Biochemist: The target is a bacterial OmpA-like domain-containing protein, with this sequence: MKKILRGMVLGVLAIFSMAFKPVHFSSDSFVLEENQTEILNENIVWLKDNPGSVIILEGHCDEWGKDSYNMELGDRRAREIKAYLIEKGINPERIIMVVSFGEKMPLDQRHNTQAWAVNRRVEFVLR

The starting nanobody, numbered sequentially along its chain, is: QVQLVETGGGLVQPGGSLRLSCAASGFTISSRLMGWARQVPGKGLEWVSYIFTDGSTYYQDSVKGRFTISRDNAKSTVYLQMNSLKPEDTAVYYCATAERVRGSGYRFFSWGQGTQVTVSS

A model of the two together, with the target as the first chain:
Amino acid sequence: MKKILRGMVLGVLAIFSMAFKPVHFSSDSFVLEENQTEILNENIVWLKDNPGSVIILEGHCDEWGKDSYNMELGDRRAREIKAYLIEKGINPERIIMVVSFGEKMPLDQRHNTQAWAVNRRVEFVLR
Amino acid sequence: QVQLVETGGGLVQPGGSLRLSCAASGFTISSRLMGWARQVPGKGLEWVSYIFTDGSTYYQDSVKGRFTISRDNAKSTVYLQMNSLKPEDTAVYYCATAERVRGSGYRFFSWGQGTQVTVSS
């Protein structure tokens, strides 16, 4: 029996629910802005409604800046979201890993202001 | 269907080397992030290394200079060369890639079954 995954190991809970909404950030910032806390609270409701689930938090950046800097910024963003989840009562064991992919995994590959805003995000990944 | 199969684990003395292999099927490995994670006794799950679609690599600090991730696109295989192994490298090593469930919008990681690496005198 693999112990790497805690809680529900079957994909059944993933089938019942919509995808988590990404939480977005301003340029060069890891500060959780007030307009994003409503998205985060919706994700929290889902987590509380699905208590067997575990997640990975993925930090992402737009393309501006050095790769090493953006790896650190992505990590900081994801850690800020983790801290918020724990403060709101999510058991830390439900967040099994925090990762950063920096600028290397854009959602929107265009080179414009709208794409960059979309890419500056933390994603909740169901495990 | 995505499948990942890890091989190459085993028992090795401190200072030794192992090469892990991850055979992938159901997708083109150069089109996705590929990586190695490990389940360390007492520390839980942690990322070890990634290789991004553009071929660039990332390593956690504890393995930098000792481990090398690579891929062979023609063989659909990702490797982790592990040199200068230490007892703290003892773990189950998993190959992983991120997926999205079609029709539902969920992202999740696909993992192999893992391969045990034990570094011990």

All structures and binding outcomes here are computed predictions, not measurements.

The first round makes Y58K in CDR2 and F108I in CDR3. What happens?

Structural biologist: The prediction is essentially unchanged, so the starting design remains the running best. Lys58 rests against the target's Met71 as tyrosine did, and Ile108, like phenylalanine, only grazes the target's Val125 and Leu126. Neither aromatic ring seems essential here.

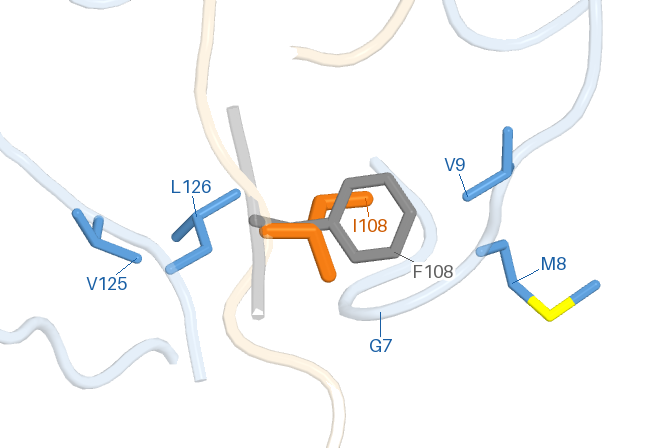
F108I near the target's Val125 and Leu126, with the old side chain gray, the new one orange and target residues blue. Throughout, dashed lines are the polar contacts of just the one model drawn; the text follows the consensus of the predictions, so the two can differ.

Biochemist: What about L33T in CDR1 with F109R in CDR3?

Structural biologist: That is a predicted loss. Leu33 lay against the target's Phe101 and Met105, which the smaller threonine hardly reaches. Phe109 covered the target's Ile56, Glu58 and Val125, whereas arginine finds no lasting partner. The nanobody moves, and its Arg107 loses a salt bridge to Glu58. Both mutations give up hydrophobic contact, a likely cost.

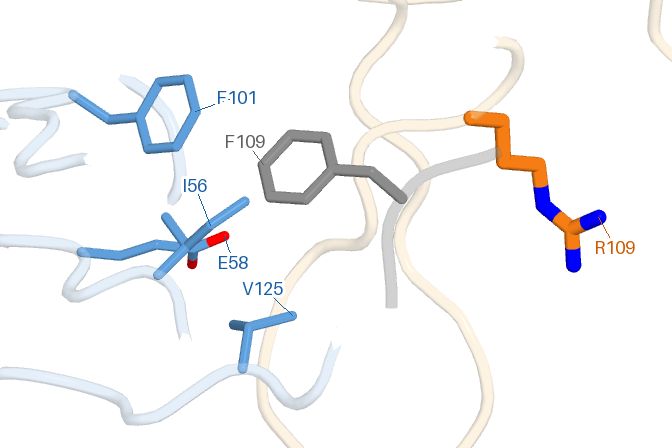
F109R with the target's Ile56, Glu58, Phe101 and Val125.

Biochemist: And F52W in CDR2, together with R100K in CDR3?

Structural biologist: They bring a large predicted loss, with no reliable placement of the nanobody. Phe52 sat against the target's Phe101 and Lys104, while Arg100 only brushed its Leu107 and Glu123. Tryptophan may fit poorly, but there are no trustworthy new contacts to check.

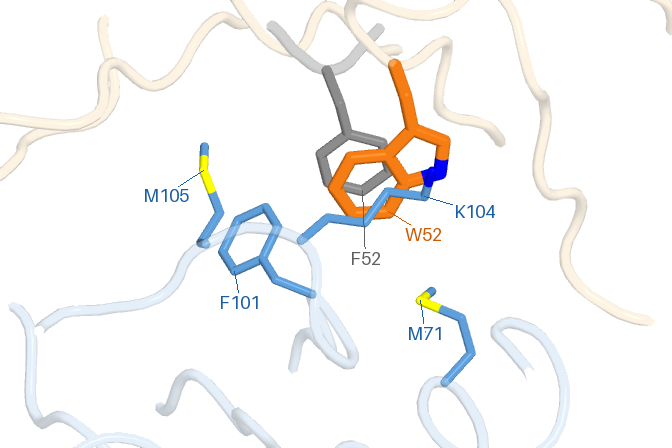
F52W with the target's Met71, Phe101, Lys104 and Met105.

Biochemist: How does L33I fare with S104V in CDR3?

Structural biologist: The result is a predicted loss. Ile33 keeps leucine's partners, the target's Phe101 and Met105. Ser104 skimmed the target's Ala19, and valine settles against Met18 instead. However, the binder repositions and its Tyr50 leaves Phe101, which may outweigh the new contact.

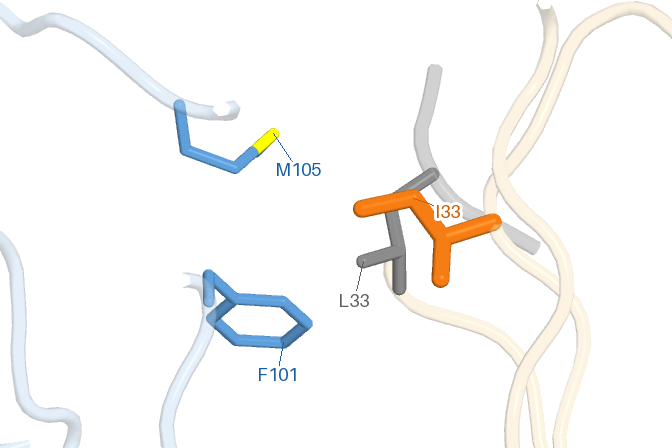
L33I beside the target's Phe101 and Met105.

Biochemist: Next come Y50F in CDR2 and F109Y in CDR3.

Structural biologist: This pair gives a predicted gain and becomes the running best. Without its hydroxyl, residue 50 touches the target's Val99 as well as Phe101. Tyr109 retains contact with the target's Ile56 and Val125 and adds a hydrogen bond to Glu58. The binder's Tyr106 also reaches the target's Phe16. Each ring seems matched to its surroundings, though the credit cannot be divided.

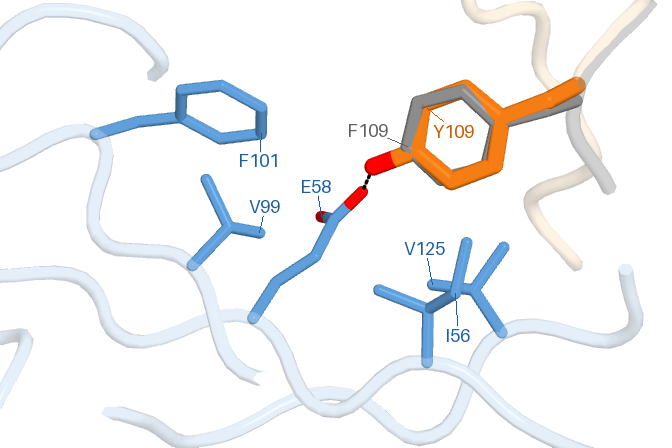
F109Y with the target's Ile56, Glu58, Val99, Phe101 and Val125.

Biochemist: From that design, what do F50Y and F52Y do?

Structural biologist: They cause a large predicted loss and leave no dependable binding arrangement. Phe50 had contacted the target's Val99 and Phe101, and Phe52 its Phe101, Lys104 and Met105. Hydroxyls can be costly to bury, but the starting design accommodated Tyr50, so I suspect position 52 or the combination.

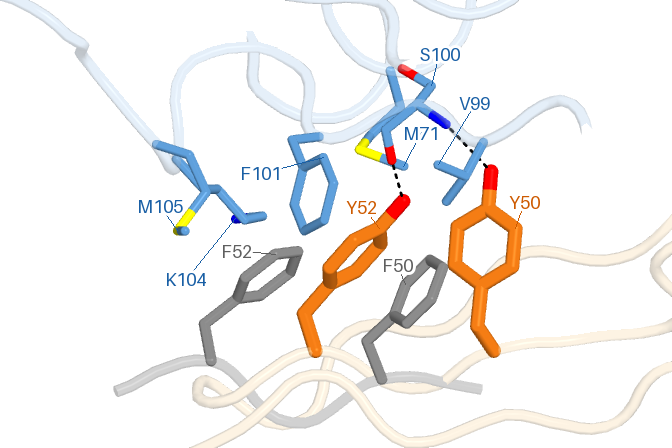
F52Y and F50Y with the target's Met71, Val99, Phe101, Lys104 and Met105.

Biochemist: Suppose CDR2 takes F52R and Y58G.

Structural biologist: Again the predicted loss is large, and the binder's position is unresolved. Arginine puts a positive charge where Phe52 met the target's Lys104, and glycine removes the side chain that touched its Met71. Either could plausibly unsettle this patch.

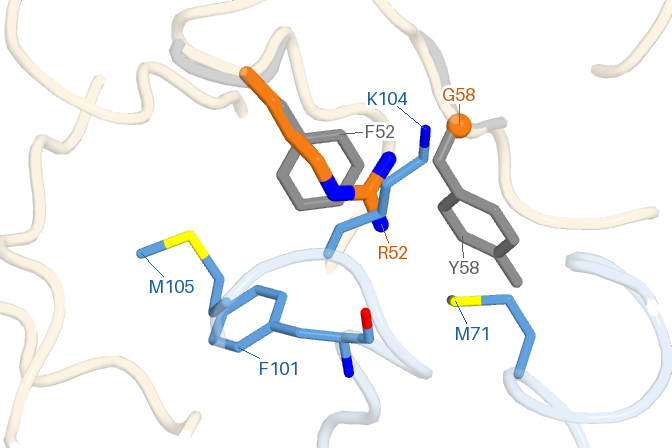
F52R and Y58G, overlaid on the earlier design's pose, with the target's Met71, Phe101, Lys104 and Met105.

Biochemist: What follows from S56T in CDR2 and Y109F?

Structural biologist: A predicted loss. Thr56 touches the target's Lys104 but lacks serine's hydrogen bond to it. Phe109 keeps the target's Ile56 and Val125 and reaches Phe101, yet cannot hydrogen-bond to Glu58. The binder's Tyr106 also leaves the target's Phe16. The missing polar bonds may be responsible.

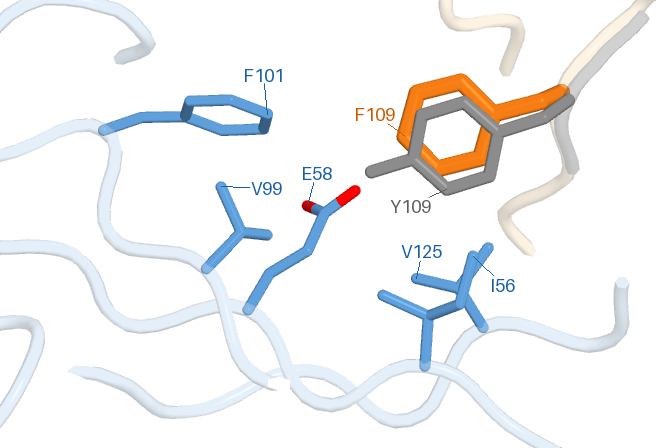
Y109F with the target's Ile56, Glu58, Val99, Phe101 and Val125.

Biochemist: How about F50Y with R100W?

Structural biologist: Together they produce a large predicted loss. Tyr50 keeps the target's Phe101, trades Val99 for Met71 and hydrogen-bonds to the backbone of Ser100. Arg100, though near the target's positive Arg121, had formed a salt bridge with Glu123, while tryptophan leans on Met105 instead. The binder shifts and its Arg107 leaves the target's Val125. The new contacts apparently fail to compensate.

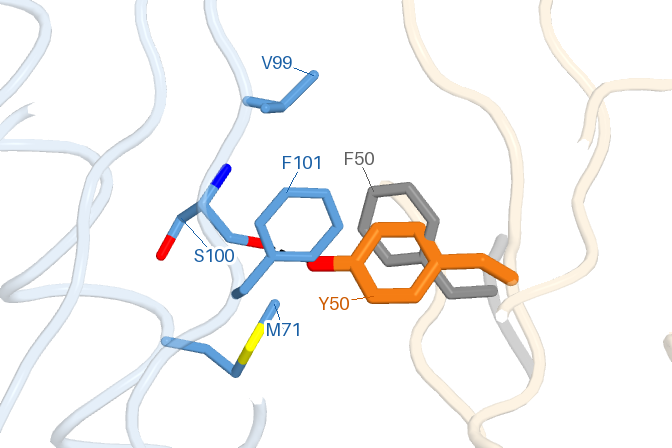
F50Y with the target's Met71, Val99, Ser100 and Phe101.

Biochemist: And F50V with R107M in CDR3?

Structural biologist: The predicted loss is large here too. Valine holds neither of Phe50's target partners, Val99 and Phe101. Arg107 paired with the target's Glu58 and lay along Val125, whereas neutral methionine touches Glu58 and Met105 without a salt bridge. The binder resettles, with its Arg100 hydrogen-bonding to Met105's backbone. Removing a positive charge beside an acidic patch probably contributes.

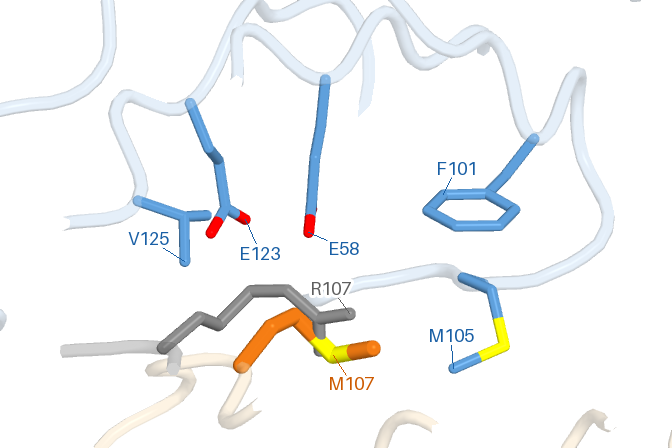
R107M with the target's Glu58, Phe101, Met105, Glu123 and Val125.

Biochemist: What do the neighbouring mutations F108M and Y109F give?

Structural biologist: They give a predicted loss. Residue 108 exchanges the target's Phe16 for Leu126, and the framework's Trp111 picks up the target's Arg127. Phe109 still covers the target's Ile56, Glu58 and Val125, without the hydrogen bond. Both rounds that remove this hydroxyl fare worse, suggesting it helps, although neither tests it alone.

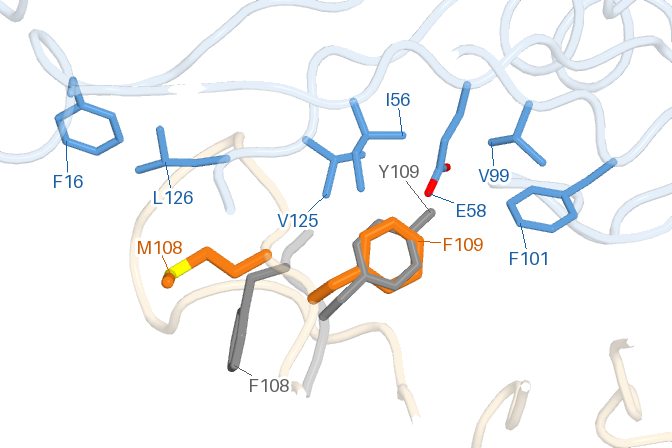
Y109F and F108M with the target's Phe16, Ile56, Glu58, Val125 and Leu126.

Biochemist: Now take F50D with A98R in CDR3.

Structural biologist: That makes a predicted gain, and both carry forward in the running best. Ala98 had no stable partner, but arginine forms salt bridges with the target's Glu58 and Glu123 and lies against Met105. Asp50 gives up the target's Val99 and scarcely meets Phe101, which the framework's Trp47 now contacts as the binder shifts. The binder's Arg100 and Arg107 lose their bridges to Glu123 and Glu58 respectively, and Tyr106 leaves the target's Phe16. Arg98 may serve the acidic pair better, but its effect is not isolated.

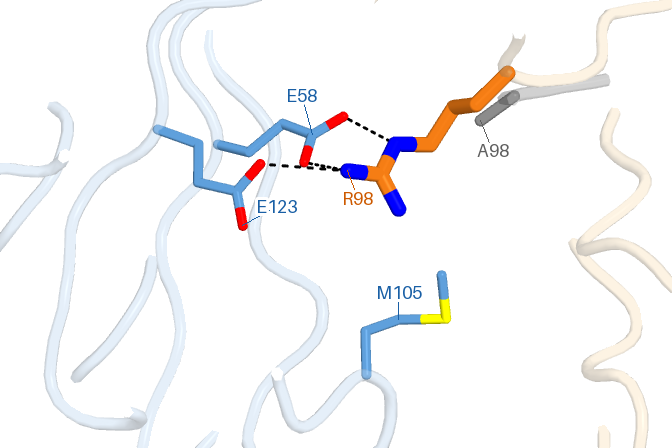
A98R with the target's Glu58, Met105 and Glu123.

Biochemist: On that background, what about F52D with V101I in CDR3?

Structural biologist: It shows a large predicted loss, with no credible docked arrangement. Val101 had touched the target's Phe16, and isoleucine is a modest change. Aspartate might seem suited to the target's Lys104, but it cannot replace Phe52's nonpolar surface against Phe101 and Met105, making it the likelier cause.

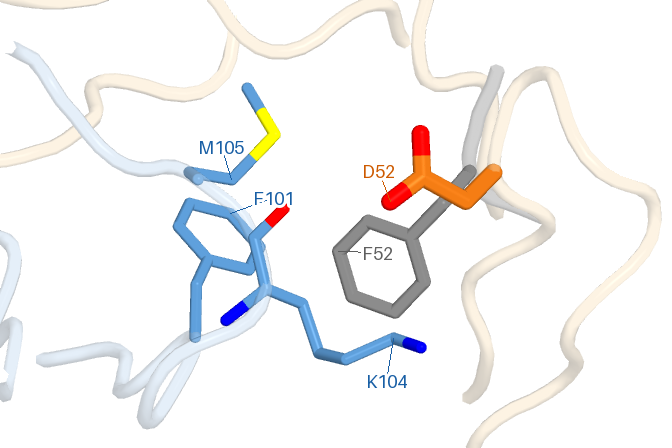
F52D, overlaid on the earlier design's pose, with the target's Phe101, Lys104 and Met105.

Biochemist: And F52L with S104M?

Structural biologist: Those come out as a predicted loss. Leu52 keeps only the target's Lys104, dropping Phe101 and Met105. Ser104 touched the target's Phe16 and hydrogen-bonded to Met18's backbone, while methionine meets Ser17 instead. The binder's Trp47, Ser56 and Arg98 also lose contacts with Phe101, Lys104 and Met105 respectively. Hydrophobicity alone seems insufficient at position 52.

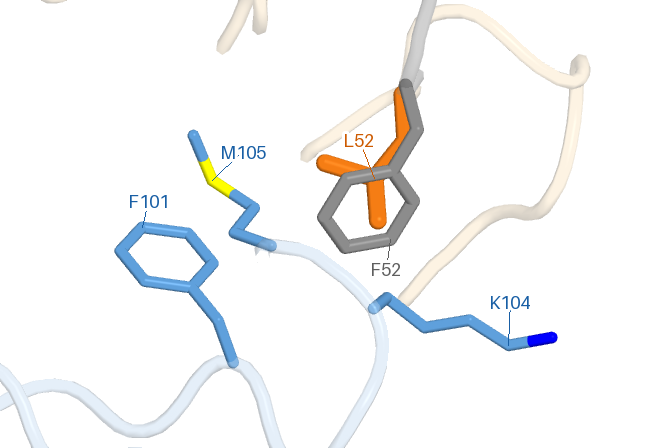
F52L with the target's Phe101, Lys104 and Met105.

Biochemist: What happens with L33I and F52M?

Structural biologist: A large predicted loss follows. Ile33 retains the target's Phe101 and Met105, while Met52 keeps Phe101 and Lys104 but misses Met105. The binder moves, and its Trp47, Ser56 and Arg98 lose the same contacts as in the previous round. Phenylalanine's particular shape may help seat the residues around it.

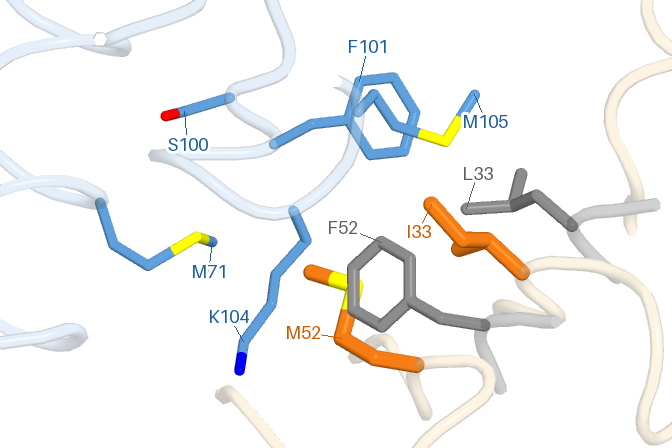
F52M and L33I with the target's Met71, Phe101, Lys104 and Met105.

Biochemist: Then comes D54L in CDR2, with S104N.

Structural biologist: This is a predicted gain, and it becomes the running best. Leu54 forfeits aspartate's salt bridge to the target's Lys104 and finds no regular partner. Asn104 gives up serine's contacts with the target's Phe16 and Met18 and only skims Ala19. As the binder shifts, Ser56 loses its hydrogen bond, Trp111 leaves the target's Ile56, and Arg98 nears the like-charged Arg121. However, the binder's Val101 now meets Met18, and its Gly105 makes a backbone hydrogen bond with Ala19. The mutated side chains' contacts don't explain the gain, though a better-seated CDR3 might.

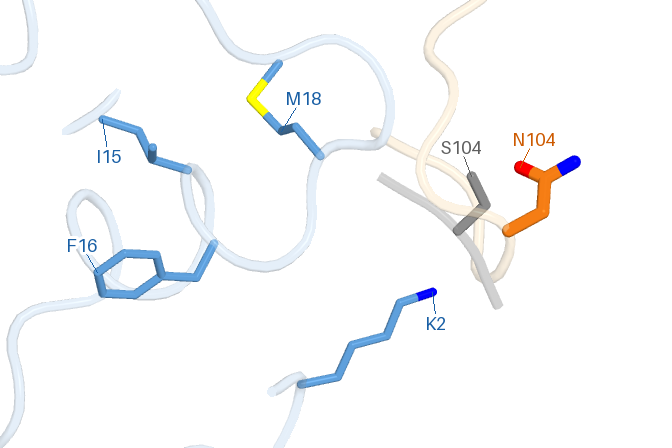
S104N with the target's Lys2, Ile15, Phe16 and Met18.

Biochemist: What about V101A and Y106W, both in CDR3?

Structural biologist: They lead to a predicted loss. Alanine no longer reaches the target's Met18. Trp106 picks up that residue and keeps tyrosine's contacts with the target's Ala19, Phe20, Trp46 and Leu126, but lacks its hydrogen bond to Trp46. The binder's Gly105 also loses its backbone bond, though Trp111 regains the target's Ile56. Extra bulk apparently cannot make up for those lost bonds.

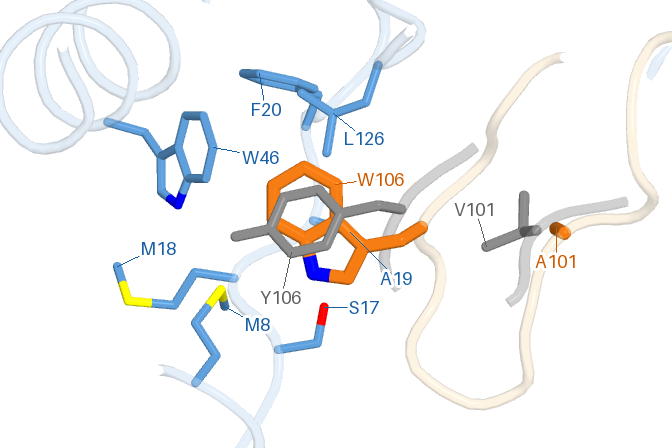
Y106W and V101A with the target's Met18, Ala19, Phe20, Trp46 and Leu126.

Biochemist: Which design is best overall?

Structural biologist: The one carrying Y50D, D54L, A98R, S104N and F109Y. It shows a large predicted gain over the start, with a confidently modelled interface. Its sequence is: QVQLVETGGGLVQPGGSLRLSCAASGFTISSRLMGWARQVPGKGLEWVSDIFTLGSTYYQDSVKGRFTISRDNAKSTVYLQMNSLKPEDTAVYYCATRERVRGNGYRFYSWGQGTQVTVSS

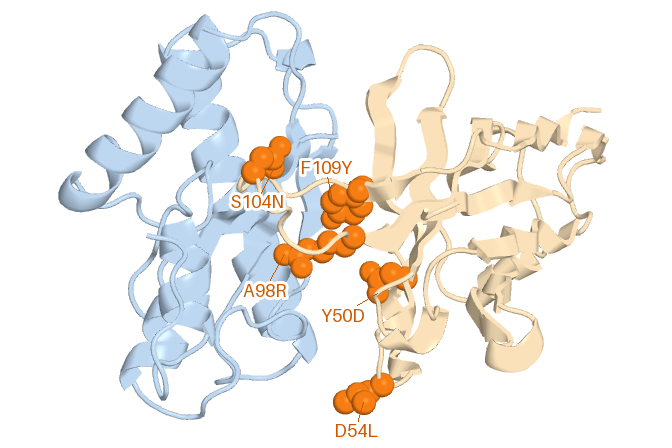
The final complex, with the target pale blue, the binder pale orange and side chains that differ from the start as orange spheres.

Biochemist: So what does this target want from a binder?

Structural biologist: The predictions favor hydrophobic cover for the target's Phe101 and Met105, supplied by the binder's Leu33 and Phe52. The framework's Leu45 and Trp47 extend that cover to the target's Met97, with Trp47 also reaching Val99 and Phe101. The target's acidic Glu58 and Glu123 suit arginines at binder positions 98 and 107. Tyrosines at 106 and 109 combine ring contacts with hydrogen bonds, to the target's Trp46 and Glu58 respectively. Around the target's Met18 and Ala19, the favored CDR3 offers Val101's side chain and Gly105's backbone.

The predictions argue against replacing Phe52 or Leu33, removing Tyr109's hydroxyl, or taking positive charge away from the acidic patch. Mutations always came in pairs, so those are inferences about individual positions. By contrast, an aromatic ring at position 50 and a salt bridge from position 54 both appear dispensable when the rest of the interface fits well.